Q: What chemical problem does this site on aminodeoxychorismate lyase, from Gammaproteobacteria, pose for a 67-residue minibinder?

Target: MDNIVFLNGKFIDKSEASISIMDRGFLFGDGVYELIPVYKSRIFLLDKHLARLKSSLNHINIDSESVDINNLGEVINGIIEKNKILDSFIYVHITRGPQSPRNHVYQTNLKPTILVMGENYNIFSKDQIMRGFQATVQTDFRWTKSHIKSISLLGNVLLKNHANDNNFYETLLIRDDLLTEGAASNVFIVEGGNVITPKLSENLLPGVTRDLIINLARQSDKQVFEEDISSDRLISADEIWCSSSTNYVVPITKVDDVIIQNGKVGDTTKEFYNLVTKFIQEL

Starting binder: MDFTEMDLDELERALDDIEREYPGVLSDRTIKSYIERARRALRAGNEPDAALYLVYLLDAARQEARR

Predicted complex (target, then binder):
């Protein structure tokens, strides 16, 4: 039960938590976030998530010392303890804070708003994974700084809901004829036995799960190539999967009207699913 | 090691240490990519981005050592 949150230096009941209407996160989406898995009451990949949080804060000019980032590990452990969390996720949400009057130009000495709370997300079973999922392709109309994990997520919301309304798991995004990522995930393809994922750029998130998969592949003498993936390469791929912190390997067996490799989950995707699942189980 | 205020000289020293501990690891395609991103970040004065890619790089080097 996730009743206790951390808000601006205090552990309080979630029902009593509130923010100022002048908070720039509310008014402008002026903030950043992280979603951090917890297994067996222990924080998974904390150092990578904190490093990315520092990067995100820097990109929007919020000083990481003003948010006491070195103490966030203790705050997260406090949330885990007070809510008796075993396996779940920790949501970290930081805004530039309240400012009056409403003005696009932010002041330099604002006190950031800091929220840390537990969140439960749907984790697919192995049986669900092995049935495969469908995706659609859309133009990536998000802003060109998608490498920042910003709370300005209306574009992602629209893209993900389009998928949901049409019984797709995910929307795969194309910009200038190149795959960037999914609305809420990074994307991998298999082409002639090679696993390929788009190169990092300002058009996609440097995913912590993406990095984990690349490292686990290396450990198993499998190589992940970081290359541009055109829309034609995507549709012609032998296998496709999406990766996120909530579901590590989600096979895509149909993209719009195109069936991927006979409509069944491919052998390489199964291997990567098993690699990640085994790694998590052995934590 | 806190990478938050690293400069280019410190980056190159860290890379020398990694090569000493894990000989040959810096030739890996993914690790080379992280190195180039860290260098680019430092030339732009963006130490937190460089630190991010060094965290990824160091983890990749440790994983290579387990092979």
């Amino acid at each position: 039960m996730d009743n206790i949150v951390f808000l601006n230096g205090k552990f309080i009941d979630k029902s009593e938590a509130s923010i100022s209407i002048m908070d720039r996160g509310f008014l402008f989406g002026d903030g950043v976030y992280e979603l951090i898995p917890v297994y067996k009451s222990r924080i998974f990949l904390l150092d990578k998530h904190l490093a990315r949080l520092k990067s995100s804060l820097n990109h929007i000019n919020i000083d990481s010392e003003s948010v006491d980032i070195n103490n966030l590990g203790e705050v997260i452990n406090g949330i885990i303890e007070k809510n008796k969390i075993l396996d779940s996720f920790i949501y970290v949400h930081i805004t530039r804070g309240p400012q009056s009057p409403r003005n696009h130009v932010y002041q330099t000495n604002l006190k950031p708003t800091i929220l840390v709370m537990g969140e439960n997300y749907n984790i697919f079973s192995k049986d669900q994974i092995m049935r495969g999922f469908q995706a659609t392709v859309q133009t990536d109309f998000r802003w060109t700084k998608s490498h920042i994990k910003s709370i300005s997520l209306l574009g992602n919301v629209l893209l993900k809901n389009h998928a949901n309304d049409n019984n797709f798991y995910e929307t795969l995004l194309i910009r200038d004829d190149l795959l960037t990522e999914g609305a809420a995930s990074n994307v991998f393809i298999v082409e002639g036995g090679n696993v390929i994922t788009p190169k990092l750029s300002e058009n996609l998130l440097p995913g912590v799960t993406r990095d984990l998969i690349i490292n686990l592949a290396r450990q198993s003498d499998k190589q992940v190539f970081e290359e541009d993936i055109s829309s034609d390469r995507l549709i012609s791929a032998d296998e496709i999967w999406c990766s996120s912190s909530t579901n590590y390997v989600v096979p895509i067996t149909k993209v719009d009207d195109v069936i991927i490799q006979n409509g069944k989950v491919g052998d390489t995707t199964k291997e990567f699913y098993n690699l990640v699942t085994k790694f998590i189980q052995e934590l | 090691m806190d990478f938050t205020e690293m400069d280019l000289d410190e980056l190159e020293r860290a890379l020398d240490d990694i090569e000493r501990e894990y000989p040959g690891v810096l030739s890996d395609r993914t690790i080379k990519s992280y190195i180039e991103r860290a260098r680019r970040a430092l030339r732009a004065g963006n130490e937190p981005d460089a630190a991010l890619y060094l965290v990824y790089l160091l983890d990749a080097a440790r994983q290579e050592a387990r092979r």

A: Its helices and neighbouring loops and strands mix charged, polar and nonpolar side chains. A binder has to cover the greasy parts without burying charges that lack a partner. All structures and binding changes here are computed, not measured. The starting binder, our first template, has no reliable pose on the target.

Q: The first trial puts L52->Y in the binder's third helix. How does that affect binding strength?

A: Predicted strength decreases. Neither the leucine nor the larger, more polar tyrosine gives a dependable pose, so contacts cannot explain the drop. The template stays.

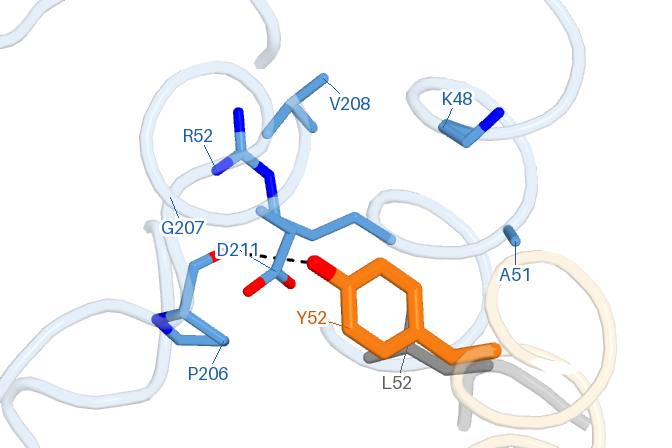
Binder mutation L52->Y near target A51, R52 and P206, with the old side chain gray, the new one orange and target residues blue. The close-ups each come from a single predicted structure, whose polar contacts are dashed; a bond that most other predictions lack is treated as absent in the text.

Q: Are D49->N in the third helix and R67->Y at the binder's tail enhancing, neutral or detrimental together?

A: Detrimental, by prediction. Each removes a charge, but the binder still finds no settled position, leaving the cause unclear. Neither is kept.

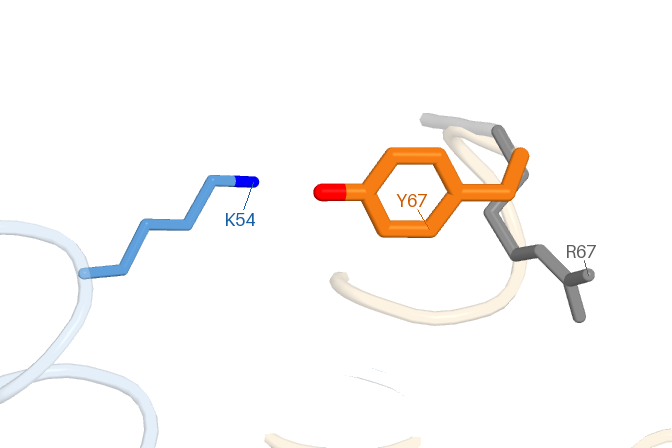
Binder mutation R67->Y near target K54, with the old binder laid onto the new pose.

Q: Give me a call on Y56->F with Q63->N, both in the third helix: keep, cut or indifferent?

A: Keep; modelled binding improves, and a credible pose appears. Binder F56 rests against target K48 and D211, while binder N63 touches target N215 and Q219, hydrogen bonding to the latter. Losing the hydroxyl may make the ring easier to bury, and the shorter amide may fit better, but their contributions cannot be separated. This is the new template.

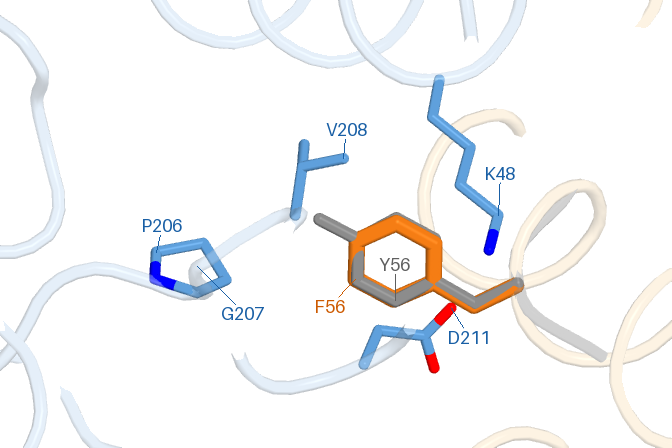
Binder mutation Y56->F beside target K48, P206, V208 and D211.

Q: With E5->R in the opening loop and E64->F in the third helix, would the binder hold on more firmly?

A: Yes, it is expected to, and both are carried forward. Position 5 has no consistent target contact before or after. Binder F64 gives up the glutamate's salt bridge to target R218 but still lies against it, as aromatic rings often do with arginine. Binder N63 trades its hydrogen bond to target Q219 for bonds to R218 and the N215 backbone. The pair also makes the binder less negative, so the gain has several possible sources.

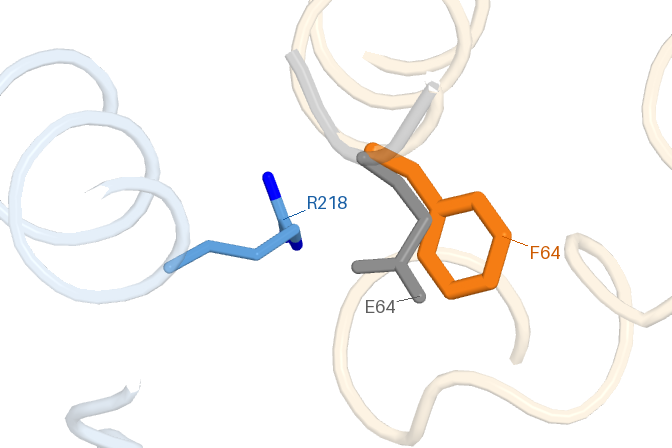
Binder mutation E64->F beside target R218.

Q: Summarise the consequence of N46->Q, in the loop before the third helix, with A60->W in that helix.

A: Greatly reduced binding in the model, with no trustworthy pose left. Binder N46 hydrogen bonds to target N58 in the template, and A60 only grazes target N215 and R218. Tryptophan may be too bulky for that gap, or glutamine may spoil the loop's bond. Both are dropped.

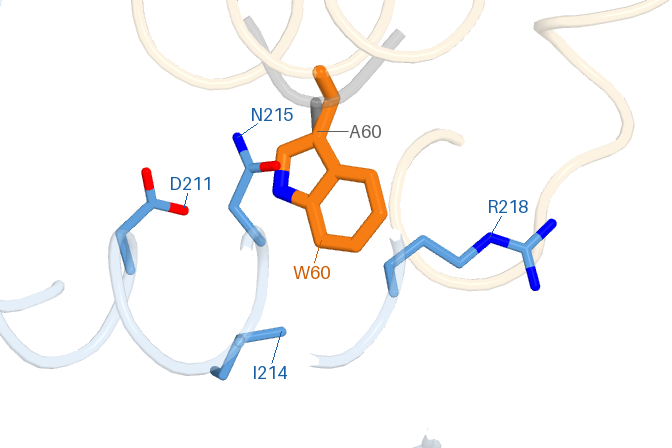
Binder mutation A60->W near target D211, I214, N215 and R218.

Q: Does Y34->L, in the second helix, weaken or strengthen binding?

A: It greatly strengthens predicted binding and joins the template. The tyrosine hydrogen bonds to target D211, whereas leucine makes no lasting target contact. Elsewhere, binder T4 now nestles against target A51 and K54, with a backbone hydrogen bond to K54, and binder D49 stops leaning on target H59. Removing the ring perhaps lets the whole binder seat better, which would outweigh the lost bond.

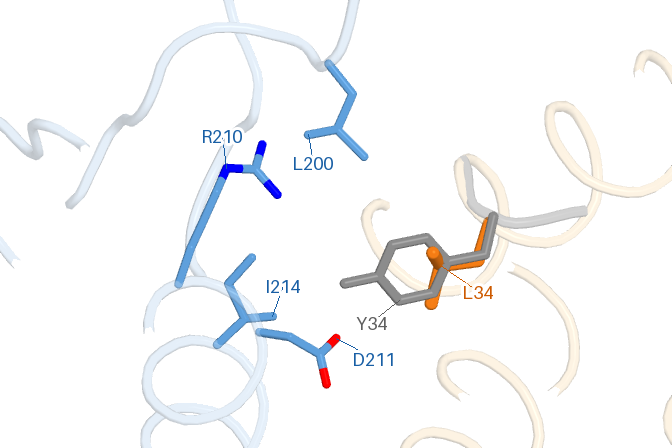
Binder mutation Y34->L near target L200, R210, D211 and I214.

Q: What is the impact of T4->I in the opening loop?

A: Computed binding strength falls sharply, so the threonine stays. Its contacts with target A51 and K54 give way to an uncertain pose. Isoleucine branches like threonine but is larger and has no hydroxyl, suggesting that small size, polarity or both matter beside this lysine.

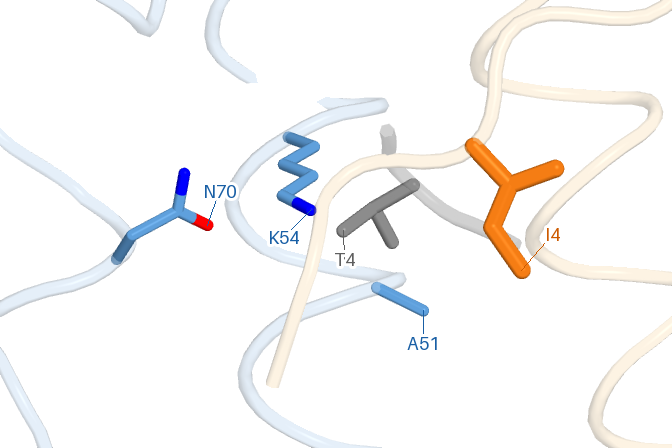
Binder mutation T4->I near target A51, K54 and N70.

Q: How would you classify R5->Q in the same loop with V55->Y in the third helix?

A: Strongly detrimental, the model says. Binder R5, which by now rests on target N70, becomes a glutamine that hydrogen bonds to it. Binder V55 sits against target D47 and K48, while tyrosine touches D47 and A51. Binder T4, R29 and T30 lose packing on target K54, F225 and I214 respectively. The large ring may be levering the binder aside, though it is not tested alone. The template is unchanged.

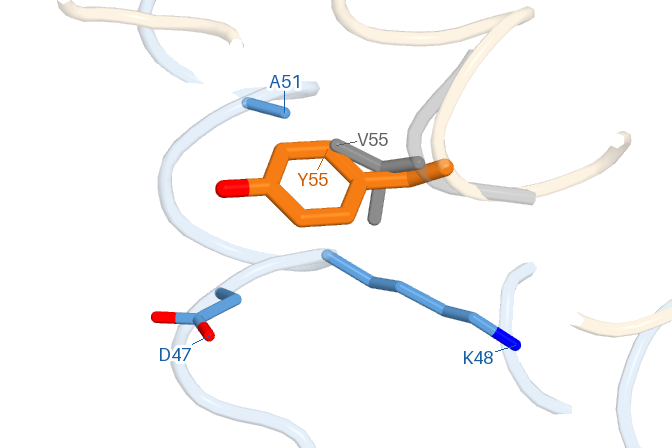
Binder mutation V55->Y beside target D47, K48 and A51.

Q: Keep or cut L52->D with F56->Y, both in the third helix?

A: Cut; predicted binding is far worse and the pose becomes unreliable. In the template, binder L52 lies on target A51 and R52, and binder F56 on target K48, P206, V208 and D211. That patch offers plenty of hydrocarbon, where burying a carboxylate or a hydroxyl could be costly. Either mutation might be responsible.

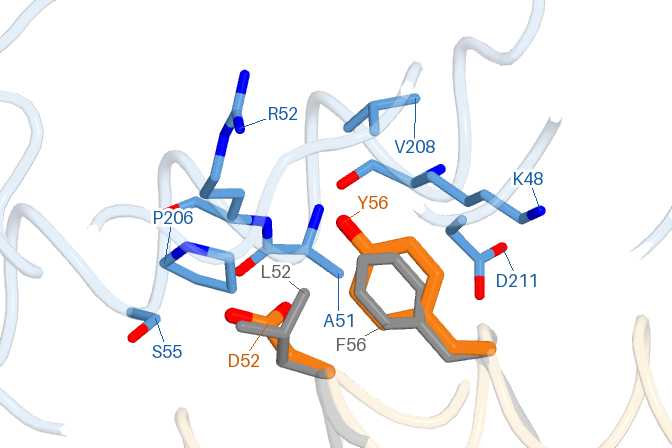
Binder mutations F56->Y and L52->D near target K48, A51, R52, P206, V208 and D211, with the variant laid onto the earlier design's pose.

Q: Would T30->Y in the second helix and A60->S in the third give a firmer hold?

A: Yes, firmer by prediction, and both enter the template. Binder T30 touches target I214 and E226 and hydrogen bonds to R218. Tyrosine keeps that packing but reaches target D211 with its hydrogen bond. Binder S60, still small, turns alanine's glancing contact into hydrogen bonds with target N215 and R218. Binder S33 also gains a bond to target E226, although binder N63 loses its bond to the target N215 backbone. Both new hydroxyls find partners, so either or both may help.

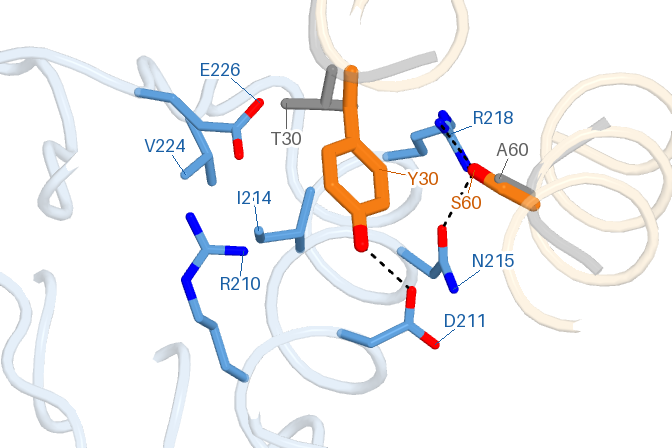
Binder mutations T30->Y and A60->S among target D211, I214, N215, R218 and E226.

Q: What follows from R5->M in the opening loop with N63->Q in the third helix?

A: Much reduced binding is expected, and neither is retained. Methionine loses the arginine's contact with target N70. Glutamine still touches target N215 but lacks the asparagine's hydrogen bond to R218, perhaps because its amide sits farther out. The bonds from binder T4 and N46 to target K54 and N58 suffer too, so the damage spreads beyond the mutated sites.

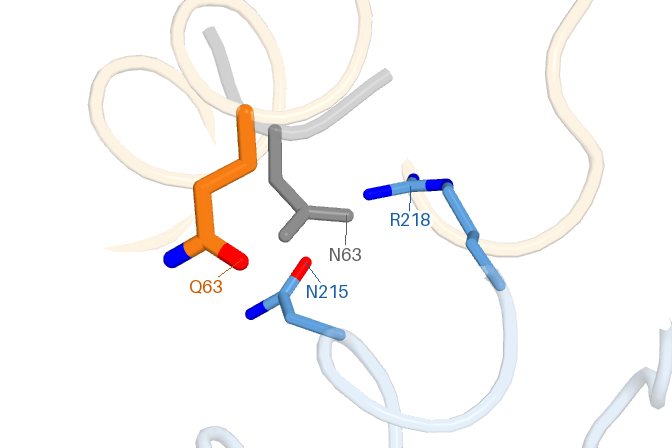
Binder mutation N63->Q beside target N215 and R218.

Q: Do R37->F in the second helix and F64->E in the third weaken or strengthen binding?

A: They weaken it in the model. Binder R37 lies along target L200 and hydrogen bonds to its backbone. Phenylalanine touches target K199, L200 and E226 but cannot make that bond. Binder E64 restores the salt bridge to target R218, yet the pair still falls short, and contacts from binder T4 and R5 are lost. The template stands.

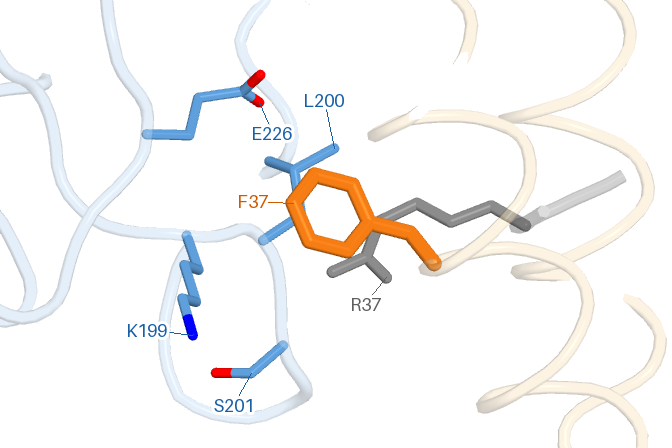
Binder mutation R37->F beside target K199, L200, S201 and E226.

Q: What does S33->N, in the second helix, do to binding strength?

A: Predicted strength drops steeply, so serine stays. Both residues hydrogen bond to target E226, and asparagine adds packing there, so the local contacts do not explain the loss. Farther away, binder T4 loses contacts with target A51 and K54, and binder R5 leaves target N70. The larger side chain may shift how the binder sits.

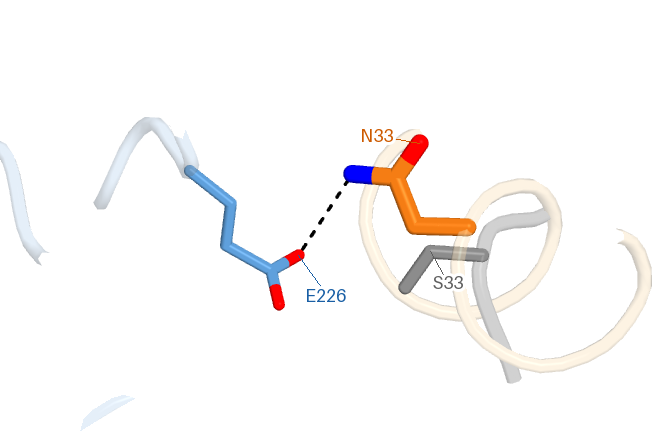
Binder mutation S33->N beside target E226.

Q: Is R29->E with Y30->T, in the second helix, enhancing, neutral or detrimental?

A: Detrimental, as computed, and both are discarded. Binder R29 hydrogen bonds to target Q223 and lies on F225, whereas glutamate merely brushes Q223. Threonine at 30 regains its bond to target R218 but gives up the one to D211. Binder S33 and S60 lose their bonds to target E226 and R218 respectively, suggesting that these neighbouring polar contacts depend on one another.

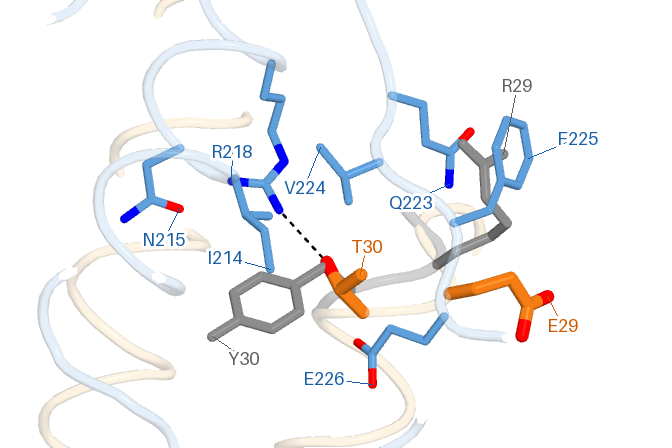
Binder mutations Y30->T and R29->E near target I214, R218, Q223, F225 and E226.

Q: What is your call on R29->K with R37->E, in the same helix?

A: Cut; modelled binding worsens. Lysine keeps the positive charge but only skims target Q223 and F225, hinting that arginine's flat, hydrogen-bonding tip matters. Glutamate still touches target L200 but has no donor for its backbone. Contacts from binder T4 and R5 slip again.

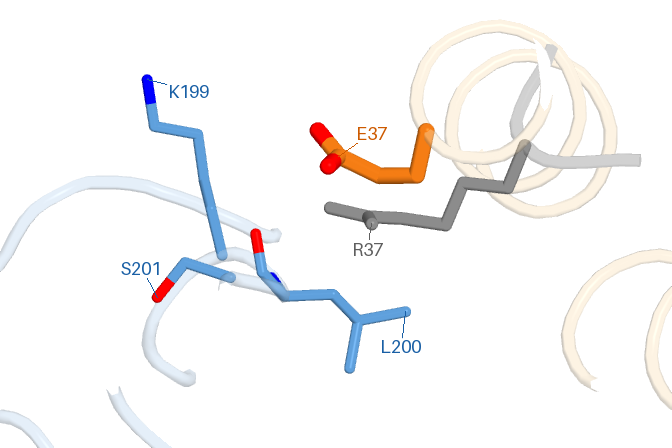
Binder mutation R37->E beside target K199, L200 and S201.

Q: Would R37->A in the second helix with Y53->M in the third hold the target more firmly?

A: No, far less firmly, by prediction. Alanine hardly reaches target L200 and loses the arginine's backbone bond. Methionine settles against target L200 and P206, where tyrosine only grazes L200, and binder R40 takes over bonding to the L200 backbone. Those gains do not rescue the pair, and binder T4 loses contacts with target A51 and K54. The template is retained.

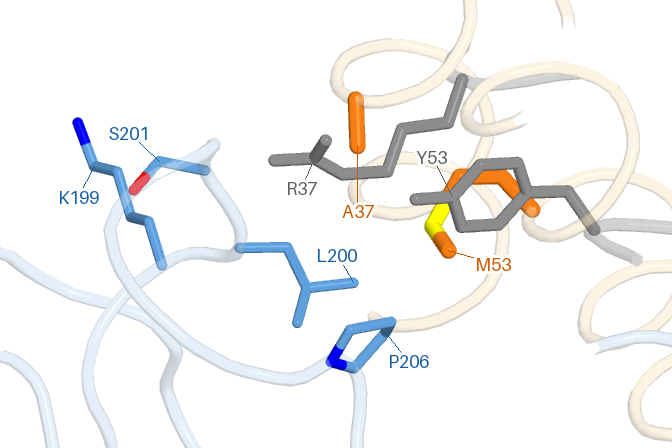
Binder mutations R37->A and Y53->M near target K199, L200, S201 and P206.

Q: Which design comes out best?

A: The template from the tenth trial, carrying E5->R, T30->Y, Y34->L, Y56->F, A60->S, Q63->N and E64->F. It has a confidently modelled interface and far better predicted binding than the start.

Final binder: MDFTRMDLDELERALDDIEREYPGVLSDRYIKSLIERARRALRAGNEPDAALYLVFLLDSARNFARR

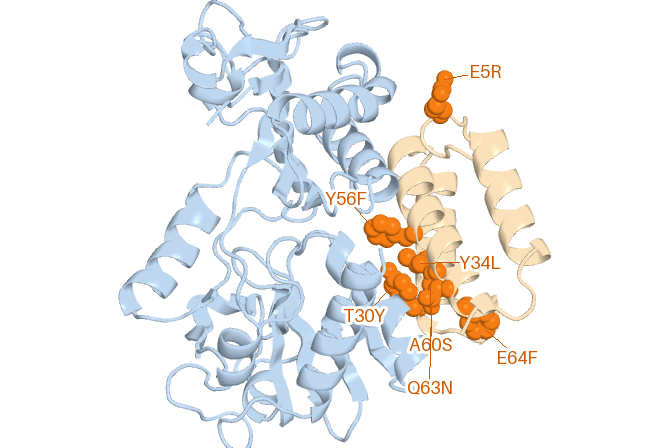
The whole final complex, with the target pale blue, the binder pale orange and side chains that differ from the start as orange spheres.

Q: What does this target want from a binder?

A: The predictions favor nonpolar side chains at binder L52, V55 and F56, against the target helix bearing K48 and A51. Around target N215 and R218 they favor short polar residues at binder S60 and N63, with a ring at F64. Binder D28 and D59 supply salt bridges to target R218 and K48, though neither is varied.

On the binder's second helix, they favor Y30 reaching target D211, a small S33 at target E226, and arginines at 29 and 37 for target Q223, F225 and L200. At the other edge, binder T4 meets target A51 and K54, and its contacts erode in many weaker variants.

The clearest things to avoid, each tested alone, are isoleucine at binder position 4, asparagine at 33 and tyrosine in place of leucine at 34. Paired mutations also caution against large rings at 55 or 60, added polarity at 52 or 56, and replacing the binder's interface arginines. An extra local contact is no guarantee of better predicted binding when contacts elsewhere are lost.